# Tuning a nanobody against translation initiation factor IF-1

The target is bacterial translation initiation factor IF-1: MEKLTYYQEITFNGKKQKRKKEEVIKMTGKVTKMHSTKNYDVLLENDQEIKAYISGKMSLHNIKLIPGDMVDVEISPFNLTLGRIVFRHK

The starting nanobody, numbered sequentially along its chain, is: EVQLVESGGGLVQPGGSLTLSCAASGFTFSRNFMAWYRQAPGKKRELVAFISARDQTYYMDSVKGRFTISRDNAKNSVYLQMNSLRAEDTAVYYCAAPGRRPDTMSWGQGTLVTVSS

All structures and effects on binding here come from computational prediction, not measurement.

## CDR2 and its partners in CDR3

If Y58I is introduced into the binder, binding is predicted to weaken. The binder's Tyr58, in CDR2, rests against target Met27, and a smaller, branched isoleucine may cover that side chain less well than a ring does. This candidate cannot be placed reliably on the target, so the explanation is tentative.

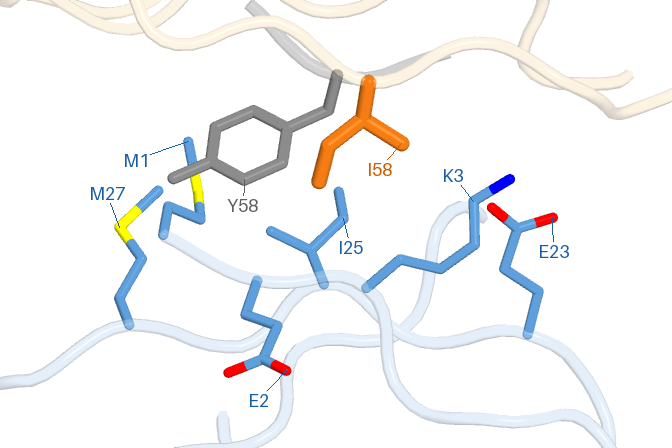
Y58I, with the old side chain gray, the new one orange and target residues, including Ile25 and Met27, blue. Throughout, dashed lines are the polar contacts of just the one model drawn; the text goes by what most predictions agree on, which may be fewer bonds.

The R54Q mutant is expected to bind less avidly than the running best, still the starting design. Arg54 in CDR2 forms a salt bridge with target Asp47. No dependable arrangement emerges with glutamine, but a neutral amide cannot replace that charge pairing, which plausibly explains the loss.

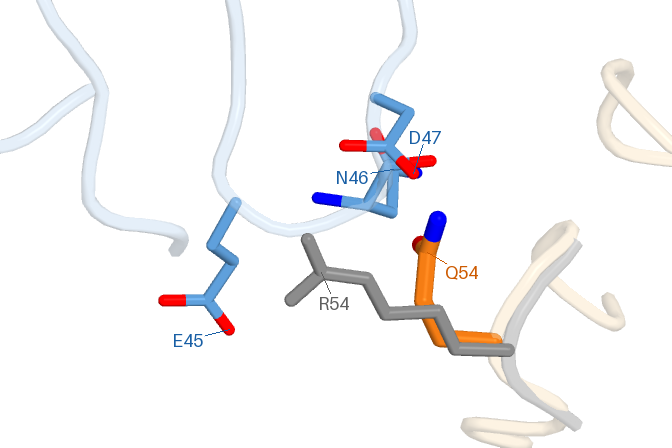
R54Q laid onto the earlier design's pose, beside target Glu45, Asn46 and Asp47.

Together, the F50Y, Y58I and D103G substitutions enhance predicted affinity. In CDR2, Tyr50 keeps phenylalanine's contacts with target Met27 and Leu80 and, now carrying a hydroxyl, hydrogen bonds to target Asn46. It gives up target Ile25, which binder Ile58 takes over as it leaves Met27. In CDR3, Gly103 loses aspartate's contact with target Lys51 but keeps a backbone hydrogen bond to target Asn79 and adds one to Thr81. Framework Tyr37 also reaches target Leu80.

This candidate becomes the running best, though no single substitution can take the credit. Notice that Y58I is unfavorable alone: a substitution's value can depend on its neighbors.

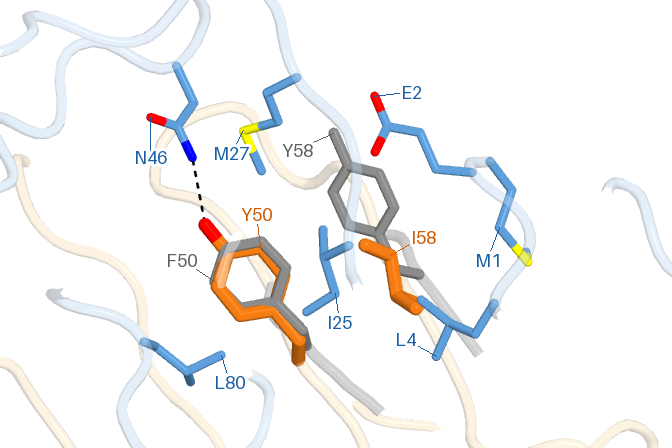
F50Y and Y58I with target Ile25, Met27, Asn46 and Leu80.

## Around the target's Leu80 and Ile25

What F33P and S52D produce is much weaker predicted binding. Phe33 in CDR1 lies against target Gln48, Leu80 and Thr81, and its backbone hydrogen bonds to Gln48. Proline, which has neither an aromatic ring nor a backbone NH, retains only the packing against Gln48. Binder Asp52 touches target Asn46 as serine does, and the binder shifts position. Lost aromatic packing is a reasonable suspect, although the new charge may also matter.

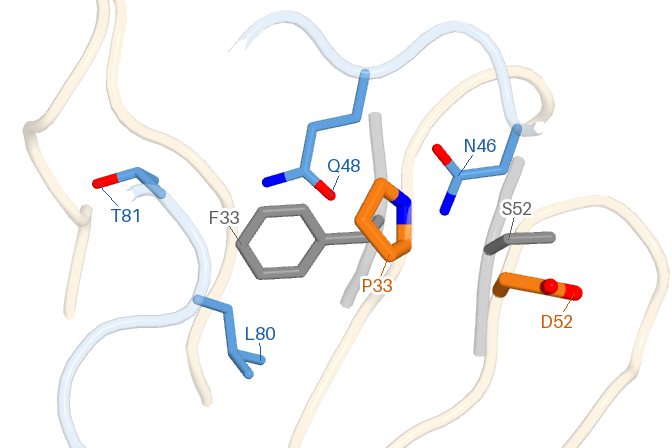
F33P and S52D with target Asn46, Gln48, Leu80 and Thr81.

Relative to the running best, I58P is predicted to be strongly detrimental to binding. Binder residue 58 trades hydrophobic target Ile25 for Glu2. Elsewhere, binder Tyr50 loses its hydrogen bond to target Asn46, and binder Tyr37 and Met105 leave target Leu80. Such scattered losses suggest that proline's constrained backbone disturbs how the binder sits.

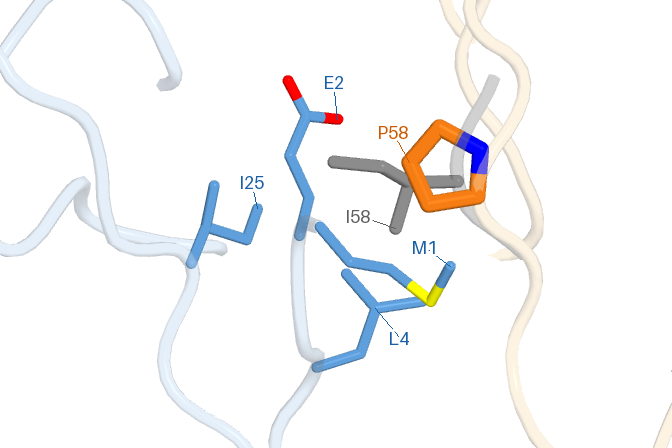
I58P with target Met1, Glu2, Leu4 and Ile25.

The complex bearing F33Y is modelled as far looser than with the running best. Only a hydroxyl is added, yet the binder no longer finds a convincing placement. Phe33's site against target Gln48, Leu80 and Thr81 may have no room or partner for that polar group.

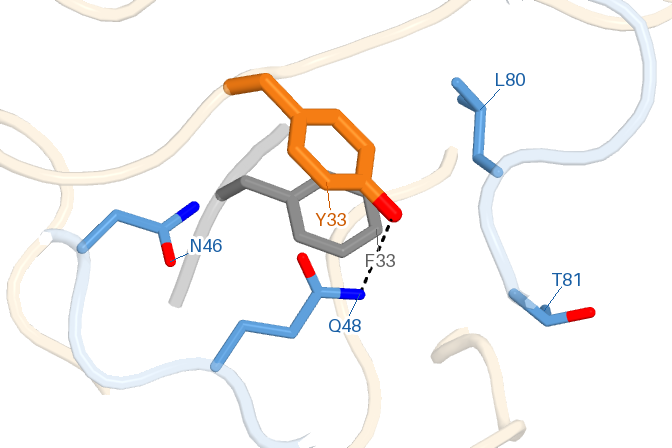
F33Y with target Asn46, Gln48, Leu80 and Thr81.

If Y50L, G103Q and M105W are introduced, binding is expected to weaken sharply. Leucine cannot supply the side-chain hydrogen bond from binder Tyr50 to target Asn46. In CDR3, glutamine restricts a backbone that bonds to target Asn79 and Thr81, while tryptophan puts a rigid ring where flexible Met105 meets target Asn79 and Leu80. Any of these could hurt, and there is no trustworthy structure to distinguish them.

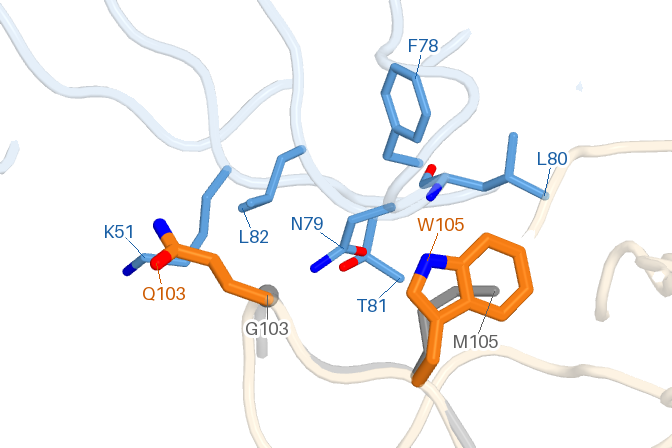
G103Q and M105W laid onto the earlier design's pose, near target Asn79, Leu80 and Thr81.

The I58L mutant is predicted to bind less avidly than the running best. Both isomers touch target Ile25, so the contacts do not explain the difference. Isoleucine's branch nearer the backbone may simply fit better.

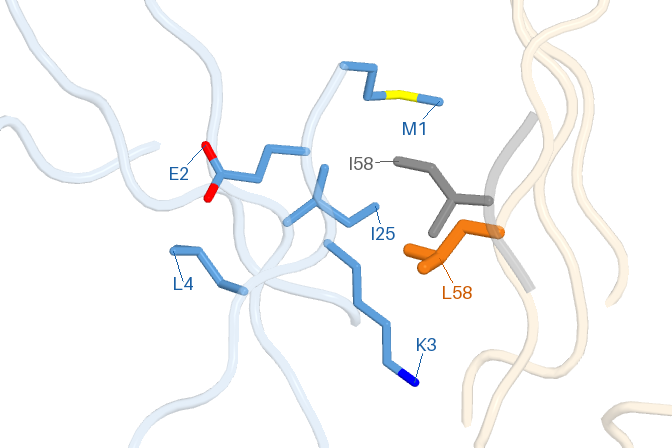
I58L with target Ile25 and Met1 through Leu4.

## The flank of CDR2 and the polar contacts

The Y59W substitution enhances computed affinity for the target. Binder Tyr59 only grazes target Met1 and Leu4, and tryptophan only grazes target Glu9. However, the binder repositions, and its Gln56 gains a hydrogen bond to target Asn46, so the benefit is probably indirect. Trp59 joins the running best.

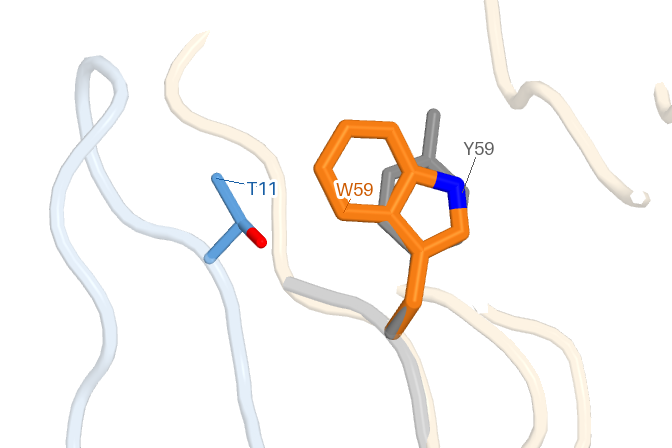
Y59W near target Thr11, with the old binder laid onto the new pose.

What R54F, G103E and T104S produce is much weaker modelled binding. Binder Phe54 still touches target Asp47 but cannot form the salt bridge. In CDR3, Glu103 preserves the backbone hydrogen bonding and reaches target Leu82, whereas Ser104 loses threonine's backbone bond to target Thr81. Binder Phe33 also stops packing against target Gln48, and binder Gln56 loses its bond to Asn46. New hydrogen bonds elsewhere apparently do not compensate.

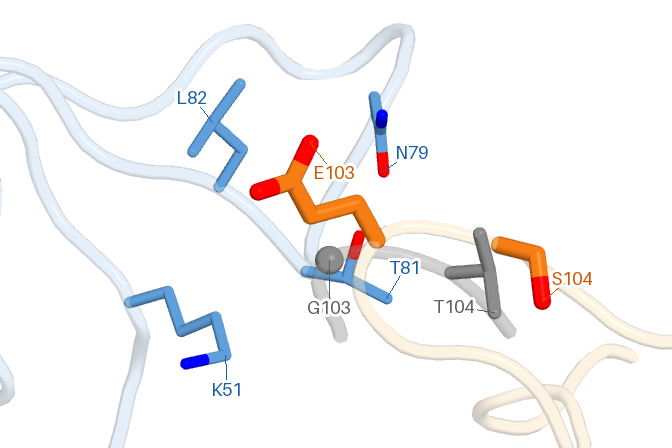
G103E and T104S with target Lys51, Asn79, Thr81 and Leu82.

R54Q, on the present running best, is predicted to be detrimental to binding. Binder Gln54 contacts target Asn46 and Asp47 and hydrogen bonds to the latter, while binder Gln56 loses its bond to Asn46. This single substitution suggests that a neutral hydrogen bond is a poor replacement for a positive charge facing Asp47.

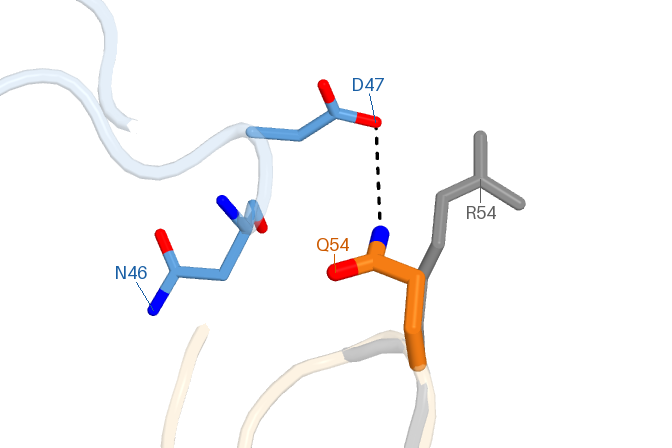
R54Q beside target Asn46 and Asp47, with the old binder laid onto the new pose.

The complex bearing F33N, I58Y and G103D is expected to be far looser than with the running best. Asparagine removes the ring that covers target Leu80, tyrosine replaces a branched side chain lying against target Ile10 and Ile25, and aspartate restricts the backbone beside target Asn79 and Thr81. The latter two restore starting residues, which casts suspicion on F33N, but it is not tested alone and the bound structure is uncertain.

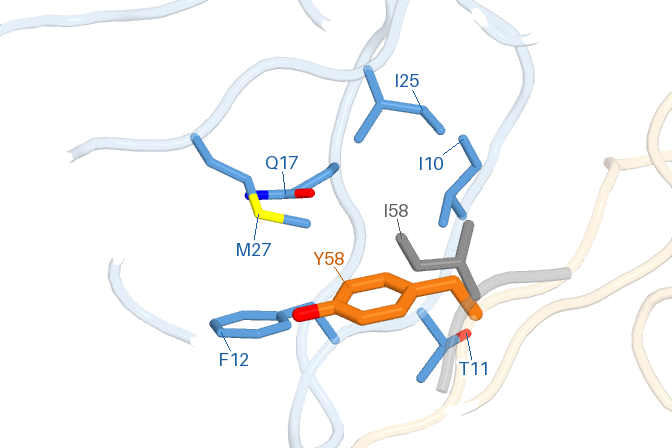
I58Y laid onto the earlier design's pose, near target Ile10, Ile25 and Met27.

If Y50F, A53S and G103D are introduced, predicted binding drops steeply. Binder Phe50 keeps target Leu80 but loses the hydrogen bond to target Asn46, and binder Gln56 loses its bond there too. Binder Asp103 gains target Leu82 and stays bonded to Thr81, but releases Asn79. Binder Ala53 only brushes target Gln48, and serine makes no lasting contact. The result fits a preference for Tyr50 and Gly103 without separating their contributions.

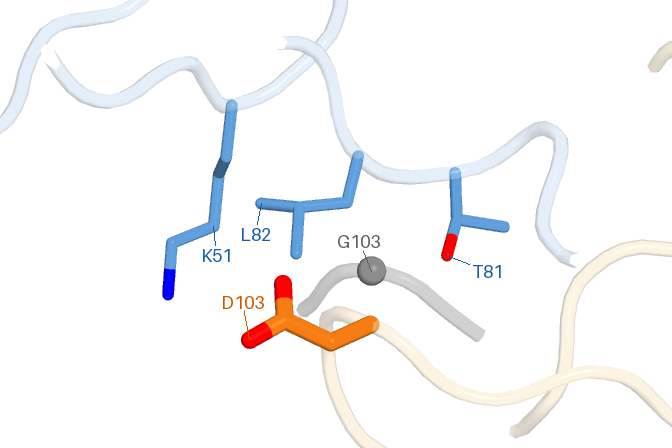
G103D with target Lys51, Thr81 and Leu82.

The Q56E mutant is expected to bind about as well as the running best, which stays unchanged. Glutamate gives up the hydrogen bond to target Asn46 and only skims that residue and target Glu9. Meanwhile, binder Asn32 bonds to target Gln48 and binder Tyr50 regains target Met27, perhaps balancing the loss.

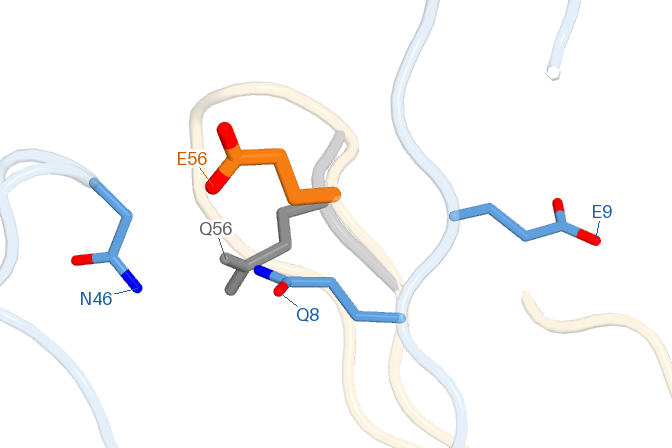
Q56E near target Gln8, Glu9 and Asn46, with the old binder laid onto the new pose.

The W59Y and P102A substitutions reduce predicted affinity. Binder Tyr59 lies against target Tyr7, with a hydrogen bond between their backbones, and Ala102 in CDR3 keeps proline's contact with target Lys51. The local contacts therefore do not explain the decline. Binder Gln56 loses its bond to target Asn46, and removing proline may loosen the loop, but neither is an established cause.

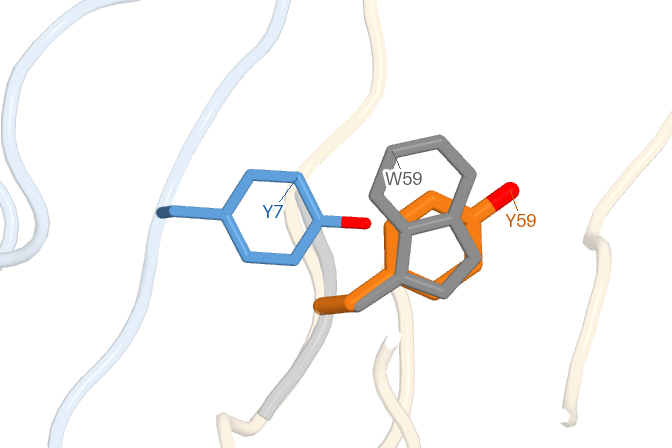
W59Y beside target Tyr7, with the old binder laid onto the new pose.

What Q56E and W59L produce is much tighter predicted binding. Neither side chain explains this directly: binder Glu56 loses the bond to target Asn46 and approaches the like charge of target Glu45, while binder Leu59 hardly reaches target Lys3. The binder shifts, however, so that its Tyr50 gains target Met1 and Ile25 and its Asn32 bonds to target Gln48. Binder Arg54 loses packing against target Asp47 but keeps the salt bridge.

Because Q56E alone is about neutral, the gain probably comes from Leu59 or from the pair acting together. Both substitutions are kept.

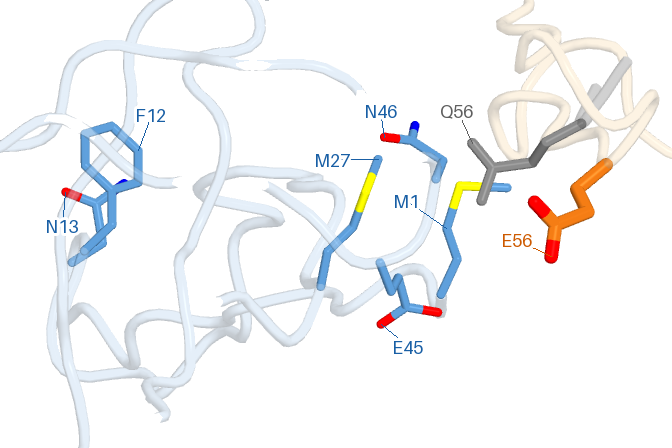
Q56E with target Met1, Met27, Glu45 and Asn46.

## The whole interface

That candidate is the best overall, with a confidently modelled interface and far better predicted binding than the start. It carries F50Y, Q56E, Y58I, Y59L and D103G: EVQLVESGGGLVQPGGSLTLSCAASGFTFSRNFMAWYRQAPGKKRELVAYISARDETILMDSVKGRFTISRDNAKNSVYLQMNSLRAEDTAVYYCAAPGRRPGTMSWGQGTLVTVSS

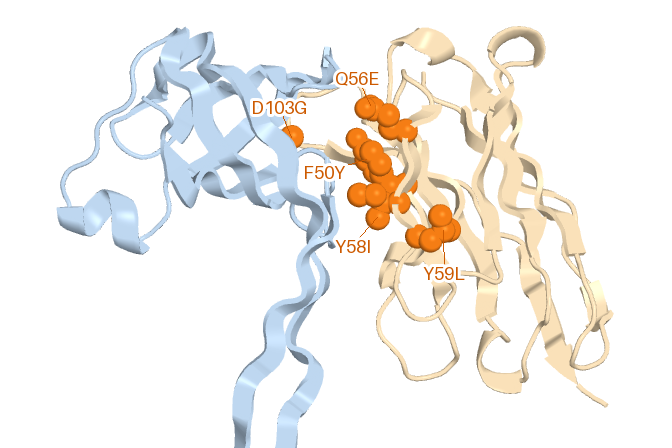
The final complex, with the target pale blue, the binder pale orange and side chains that differ from the start as orange spheres.

The predictions favor a binder that surrounds target Leu80 with hydrophobic and aromatic side chains, here Phe33, Tyr37, Leu47, Tyr50 and Met105. They prefer a plain phenyl ring at binder position 33, a tyrosine at 50 that can also bond to target Asn46, and, alongside that tyrosine, isoleucine at 58 against target Ile25.

Around this core, they favor a positive charge at binder position 54 for target Asp47, and Gly103 and Thr104 presenting the CDR3 backbone to target Asn79 and Thr81. Leucine at binder position 59, paired with Glu56, appears to help by changing how the binder sits.

The predictions argue against proline or leucine at binder position 58, tyrosine at 33 and neutralizing Arg54. Combinations that remove Phe33 or Tyr50, or put a side chain back at 103, also fare poorly, even when new contacts appear elsewhere.